# Fitting a minibinder to the copper chaperone CopZ

How do you grip a surface that offers so little hydrophobic bulk? Our site on the copper chaperone CopZ, from an Armatimonadota bacterium, is made mostly of small or polar residues, along with a valine and a phenylalanine. A binder has to displace water here and make up for the hydrogen bonds that water supplied.

Here is the target: MVNRGYLYLYDTLYSFLRRKTMYIRLNAPDIVCNSCANAITNALSKLDGVQRVAVDIATKMVDVHFDEGKVTVQAILQRLDDAGFPATVDS

And here is our starting minibinder, 88 residues long: SSSSEDDADFKELQKAFTKVAKEGIKNDKPKEAIKKLKKIAKKMMKSKSKKARKKGRIVDDFIKAPPDDSDPEDLKAMIRHLLKIING

Predicted starting complex, target first:
């Protein structure tokens, strides 16, 4: 009986986290090199809740998939600014 | 205020960083330059200047992954970006 409550909460929370993957596209005009892309990936991967990072050097775009329950857009933008790549939301 | 002493410490570190970065680009030795720049960034993180500590942290975090088989021109572009951070 004790595990019934925890099992339901676990399933609900787990499903919520899995299905709360959010996507955002950011413009970071200072991206100029593959090493820049690596630095962005490393910087964002330190944020708990960031799930996938894709960097397009030619378009200066950063695509981020994240768990909105763990990390905010403002935290992602701040982390990029702290890493030397100030960015804005591109819709 | 005390900002003039902090500015001098930052400018000395900034000057050293710039010299190493420019020599690395000029001599086509960006991997060697990046190793030296990481050492300067660590020194900046111990600076009395808050500006130097902030910029040193950015550079040190930037260079966490060692520059292994990257194209030398890509590494030079990285160094130019790090200069922008230090000089901005």
């Amino acid at each position: 009986m004790v595990n019934r409550g925890y099992l339901y909460l676990y399933d609900t929370l787990y499903s919520f986290l899995r299905r709360k993957t959010m996507y955002i596209r950011l413009n970071a005009p200072d991206i100029v090199c593959n090493s820049c892309a690596n630095a962005i990936t490393n910087a964002l991967s330190k944020l708990d809740g960031v799930q996938r990072v894709a960097v397009d050097i030619a378009t200066k775009m950063v695509d981020v998939h994240f768990d909105e329950g763990k990390v905010t857009v403002q935290a992602i933008l701040q982390r990029l600014d702290d890493a030397g790549f100030p960015a804005t939301v591109d819709s | 205020s005390s900002s003039s002493e902090d500015d001098a410490d930052f400018k000395e570190l900034q000057k050293a960083f710039t010299k190493v970065a420019k020599e690395g680009i000029k001599n086509d030795k960006p991997k060697e330059a990046i190793k030296k720049l990481k050492k300067i960034a660590k020194k900046m993180m111990k600076s009395k200047s808050k500006k130097a500590r902030k910029k040193g942290r950015i550079v040190d975090d930037f260079i966490k992954a060692p520059p292994d088989d990257s194209d030398p021109e890509d590494l030079k572009a990285m160094i130019r970006h790090l200069l922008k951070i230090i000089n901005g």

Nothing here comes from an experiment: every structure and every effect on binding is a computed prediction.

At the start, the binder's third helix presents I58 and F62, and its fourth presents D74, M78, H81, K84 and I85. Each step modifies the best design so far, which we call the reference.

## 1. H81I

We begin with binder H81, which lies against target F85 and hydrogen-bonds to the backbone of target G84. With H81I, the design is predicted to bind far more weakly, and no reliable complex emerges. Isoleucine's side chain cannot form that hydrogen bond, which may explain the loss. We keep histidine.

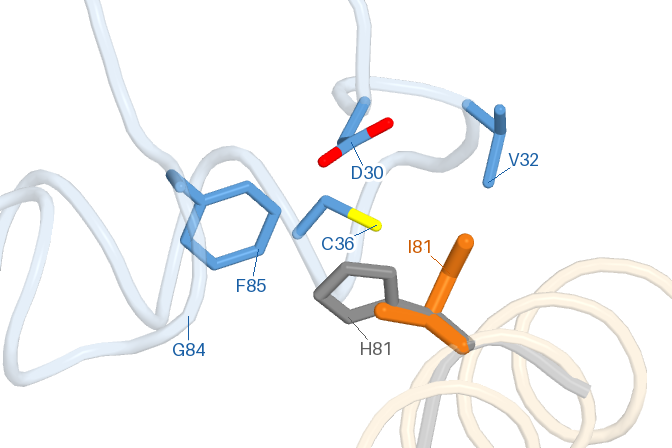
H81I laid onto the earlier pose near target G84 and F85, with the old side chain gray, the new one orange and target residues blue. These views use one predicted model apiece and draw its polar contacts as dashes; the text goes by what most predictions agree on, which may be fewer bonds.

## 2. F62Y and S70E

Binder F62 covers target S35, C36, A39 and F85, while loop residue S70 just grazes target S35. Together, F62Y and S70E are expected to give a weaker binder, so the reference stands. The variant's placement is too uncertain to read contacts from, and we cannot separate the added hydroxyl from the added charge.

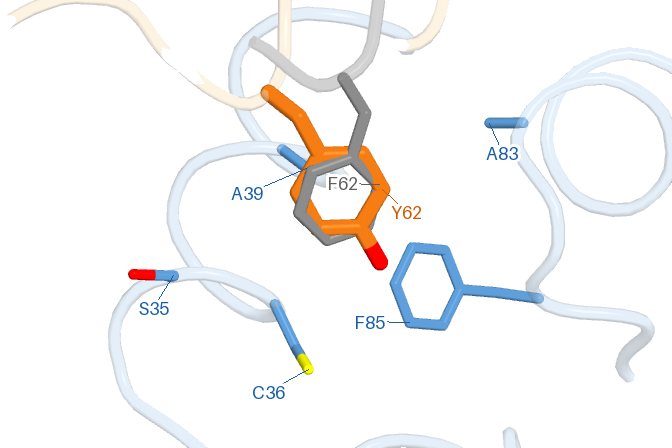
F62Y beside target S35, C36, A39 and F85.

## 3. F62T and A77R

Now F62T removes that same ring, and A77R lengthens a fourth-helix residue that scarcely reaches target V32 and C33. This design is predicted to bind far more tightly and becomes the reference.

R77 rests on target V32 and hydrogen-bonds to its backbone, while T62 retains only target S35. Binder I58 picks up target G84, binder M78 picks up target C33, and binder D74 loses its hydrogen bonds to target S35. Arginine's reach to the backbone is an attractive explanation, but neither change is tested alone.

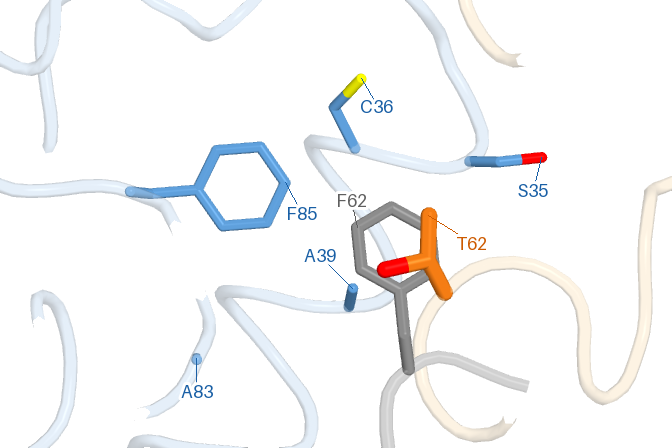
F62T with target S35, C36, A39 and F85.

## 4. E12K and D74E

E12K reverses a charge in the first helix, where there is no lasting target contact. D74E lengthens an acid that sits against target C33 and N34 and hydrogen-bonds to the N34 backbone. We expect a much weaker binder from this pair, and keep neither.

E74 holds the hydrogen bond but stops packing against N34, and binder M78 leaves target S35. The extra methylene may upset a close fit, though E12K could contribute.

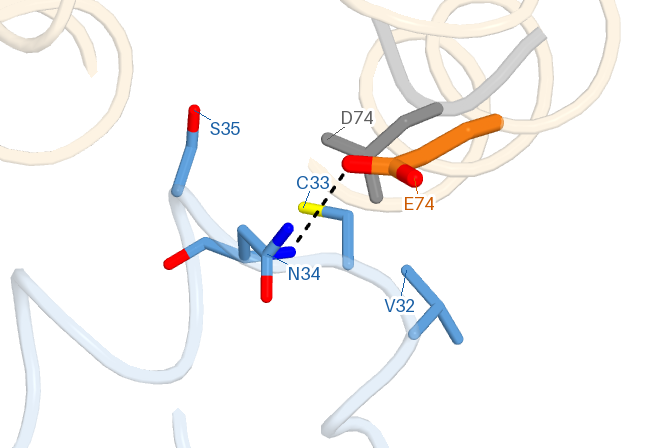
D74E beside target C33, N34 and S35.

## 5. D74E and R77A

Here D74E, at target C33 and N34, comes with R77A, which removes the arginine bonded to target V32. The variant is predicted to bind far more weakly than the reference. A77 still touches V32 but has no hydrogen bond, and E74 again loses its packing against N34. Either loss could matter, and both changes are dropped.

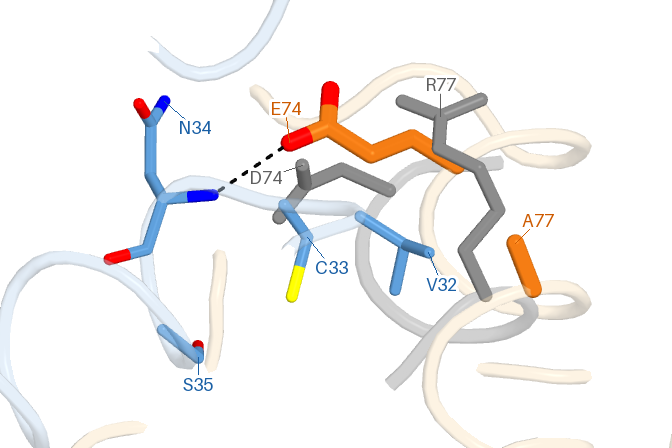
D74E and R77A along target V32, C33, N34 and S35.

## 6. K38E and D74E

This time D74E accompanies K38E, a charge reversal at a second-helix position with no persistent target contact. The outcome is again expected to be a much weaker binder, leaving the reference in place.

Yet E74 keeps the aspartate's contacts and adds a hydrogen bond to target N34, so contacts do not explain this. D74E is common to steps 4 through 6, which casts suspicion on the longer, more flexible acid without isolating it.

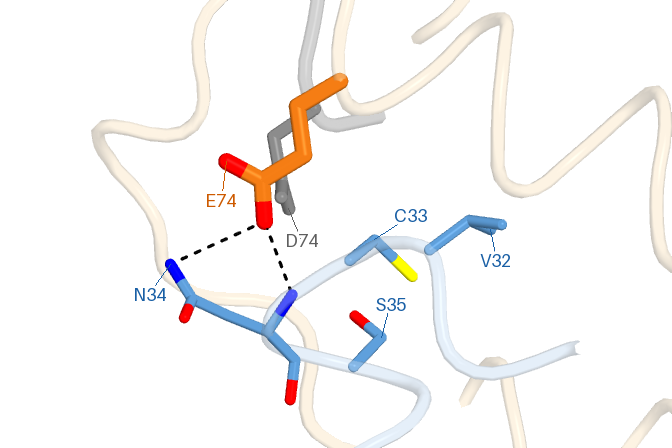
D74E facing target C33, N34 and S35.

## 7. I58V

Binder I58 lies across target D82, A83 and G84, and I58V trims it by one carbon. The trimmed design is predicted to bind more weakly. Valine reaches only A83, suggesting that it is too short to cover the end of this target helix. Isoleucine stays.

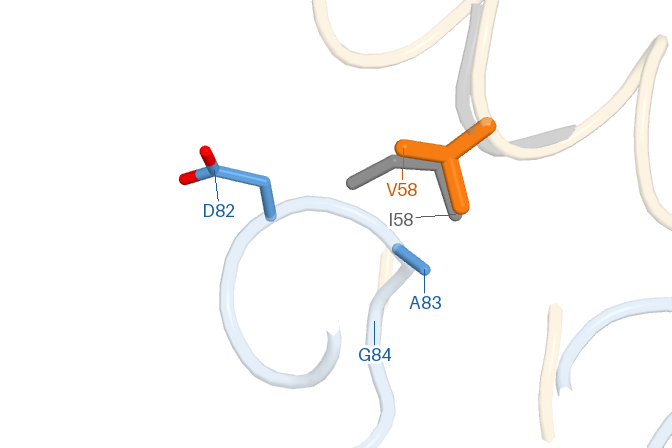
I58V opposite target D82, A83 and G84.

## 8. T62I

Binder T62 leans on target S35. T62I keeps the branch next to the backbone but replaces the hydroxyl with an ethyl group. The result is expected to be a stronger binder, and we adopt it as the reference.

I62 now meets target F85. Meanwhile, binder I58 eases away from target A83 and G84, and binder I85 from target G84. Placing hydrocarbon against the phenylalanine ring plausibly outweighs those losses.

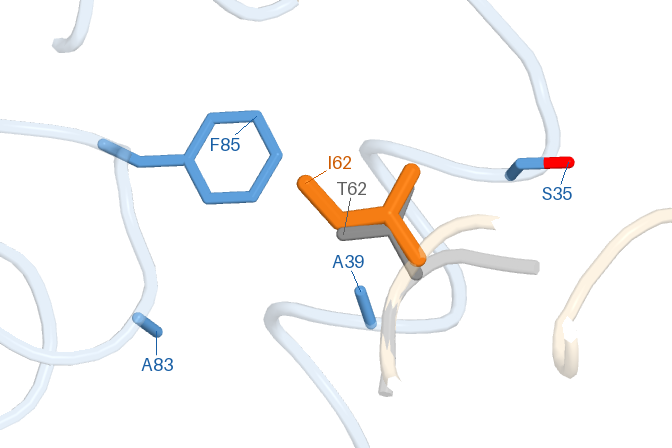
T62I among target S35, A39, A83 and F85.

## 9. I62A

I62A cuts the side chain touching target F85 down to a methyl group. This variant is predicted to bind far more weakly. Alanine merely brushes target A39 and A83, probably leaving the space beside F85 unfilled. Binder D74 regains its hydrogen bonds to target S35, apparently too little to compensate, and we retain I62.

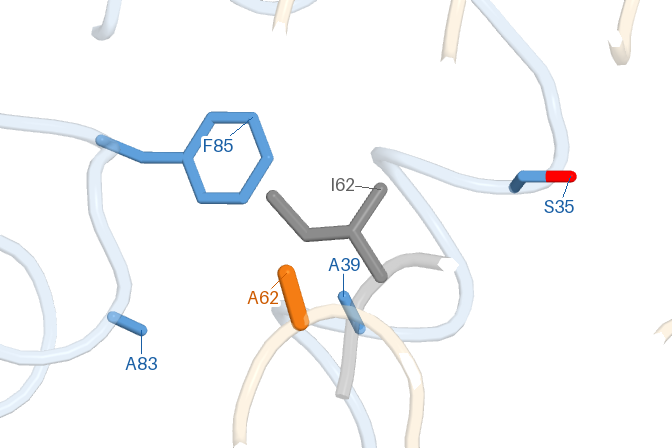
I62A with target S35, A39, A83 and F85.

## 10. D74Y and H81N

D74Y puts a ring where the acid meets target C33 and N34. H81N shortens the residue that now touches target D30 and F85 and bonds to the target's G84 backbone. We expect a far weaker binder, and the reference holds.

The binder settles into a different pose. Y74 has no stable contact, while N81 hydrogen-bonds to target D30 and touches target G84 and P86. These contacts seem a poor substitute for the original arrangement, though we cannot apportion the blame.

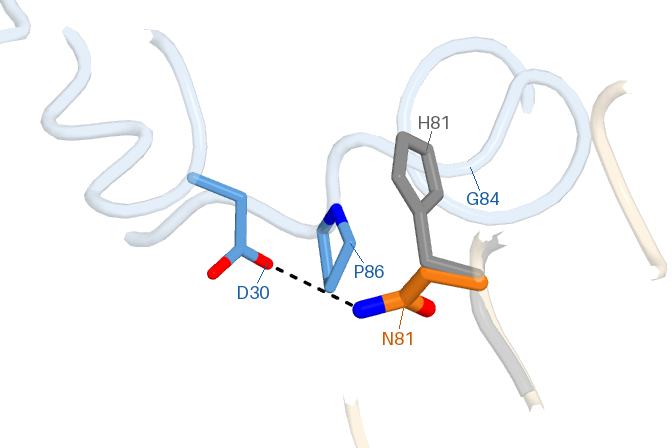
H81N near target D30, G84 and P86, with the old binder laid onto the new pose.

## 11. I58L

In the current reference, binder I58 only skims target D82, A83 and G84. I58L moves its branch one carbon outward. The design is predicted to bind much more weakly, even though leucine makes fuller contact with A83 and G84. The contacts offer no explanation; perhaps isoleucine's shape better supports the binder's own packing. We keep I58.

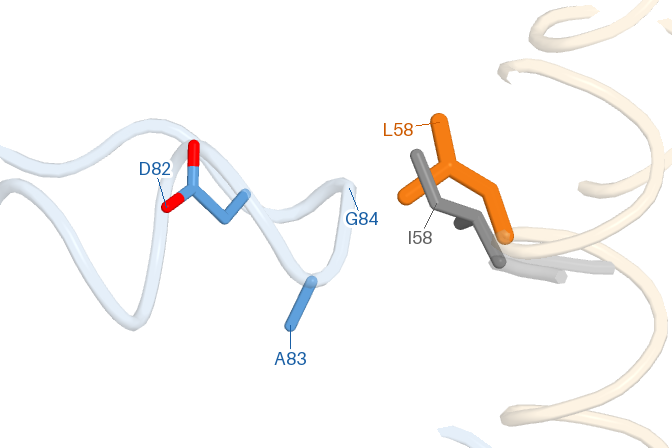
I58L next to target D82, A83 and G84.

## 12. H81Q

H81Q places a flexible amide where histidine touches target D30 and F85 and bonds to the backbone of target G84. A much weaker binder is expected, so H81 remains.

Glutamine contacts target D30, C36 and F85 but misses the backbone hydrogen bond. None of the replacements shows that bond, which suggests that histidine's rigid ring holds a donor in just the place it is needed.

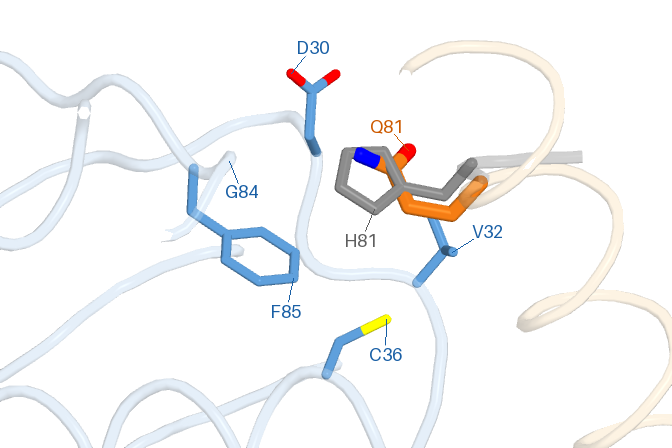
H81Q amid target D30, C36, G84 and F85.

## 13. I58V and K84A

I58V shortens the light contact with target D82, A83 and G84, while K84A removes the binder's salt bridge to target D30. The pair is predicted to bind far more weakly and yields no dependable pose. Losing the charge pair probably hurts, but valine alone is already unfavorable in step 7. Neither change is carried forward.

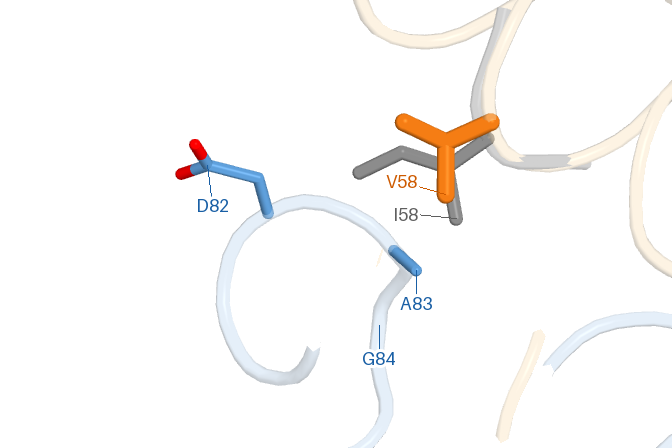
I58V alongside target D82, A83 and G84.

## 14. I62M

I62M swaps the branched side chain on target F85 for a longer, unbranched one. Methionine is expected to make a far weaker binder, and we stay with isoleucine. M62 still touches F85, so that contact alone cannot explain the difference. A flexible chain may pay more to hold still, or fill the space less snugly.

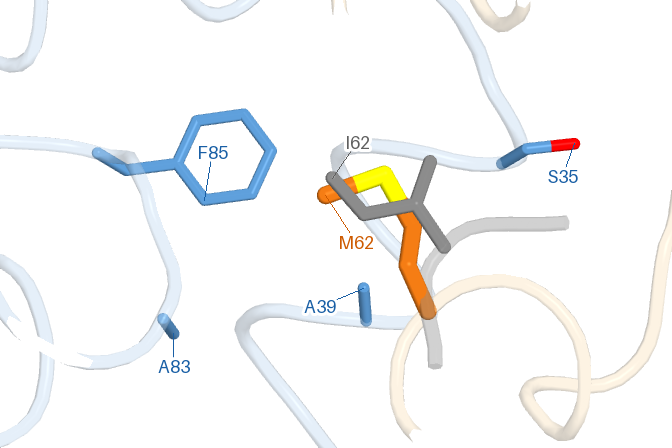
I62M near target S35, A39, A83 and F85.

## 15. P67R

Binder P67, in the loop between the third and fourth helices, makes only glancing contact with target N38. With P67R, the design is predicted to bind more tightly and takes over as the reference.

R67 lies against target S35. The binder's backbone also gains hydrogen bonds, from I62 to target S35 and from P66 to target N38. Releasing proline's constraint may let the loop settle against the target helix, so the benefit need not come from arginine's charge.

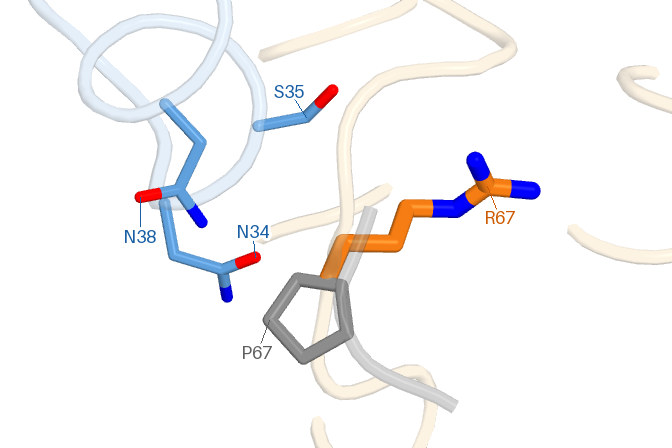
P67R beside target N34, S35 and N38.

## 16. D74H

Binder D74 now touches target C33 and hydrogen-bonds to the backbone of target N34. D74H replaces its carboxylate with an imidazole, and the variant is expected to be a much weaker binder.

Histidine preserves both contacts, so they leave the loss unexplained. A compact negative charge may suit the start of this target helix, where backbone NH groups are typically exposed. Aspartate stays.

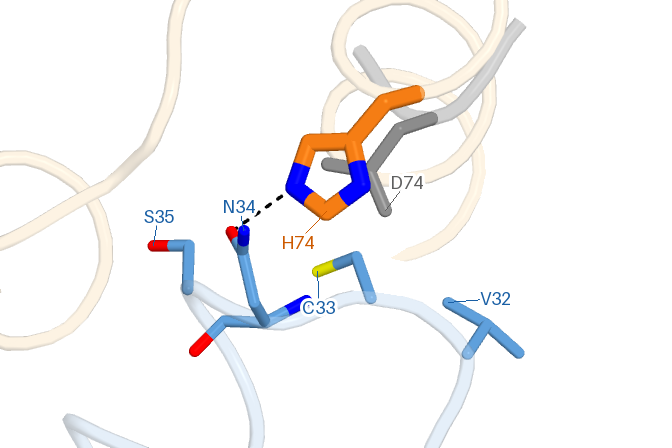
D74H with target C33, N34 and S35.

## 17. D74Y

D74Y, now on its own, replaces the same aspartate at target C33 and N34. The design is predicted to bind far more weakly, and no trustworthy pose is found. Tyrosine is both neutral and bulky, so the result fits a preference for a short acid. The reference is unchanged.

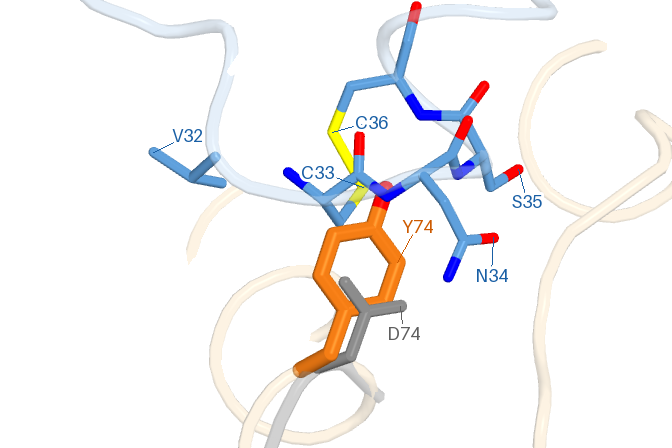
D74Y laid onto the earlier pose near target C33, N34, S35 and C36.

## What this target wants

The best design is the one from step 15, predicted to bind far more tightly than the start. Its net changes are F62I, P67R and A77R.

Here is its sequence: SSSSEDDADFKELQKAFTKVAKEGIKNDKPKEAIKKLKKIAKKMMKSKSKKARKKGRIVDDIIKAPRDDSDPEDLKRMIRHLLKIING

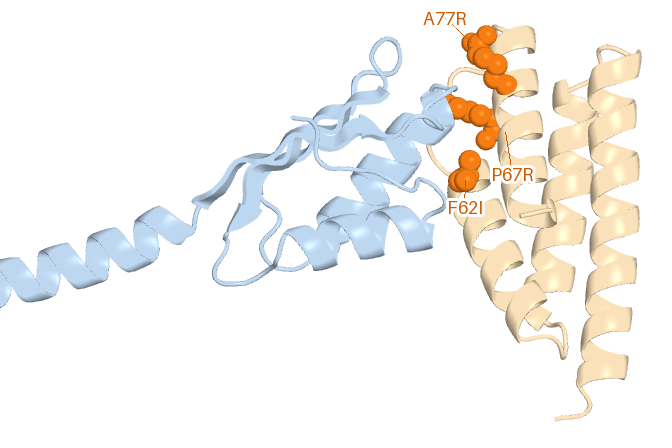
The whole final complex, with the target pale blue, the binder pale orange and side chains that differ from the start as orange spheres.

In this confidently modelled interface, the predictions favor a fourth helix whose polar side chains reach the target's backbone: D74 to target N34, R77 to target V32, and H81 to target G84. Beside them, binder M78 covers target C33, and binder K84 pairs with target D30. Single changes support the short acid at 74 and the histidine at 81, whereas the evidence for the long, basic residues at 77 and 84 comes from paired changes.

On the binder's third helix, the predictions favor isoleucine at both 58 and 62, against target D82 and F85 respectively. They also favor arginine over proline at 67, with the loop lying along target S35, N38 and A39. They argue against enlarging D74, replacing H81, or trading either isoleucine for a smaller or differently shaped side chain, even when the substitute appears to keep the same contacts.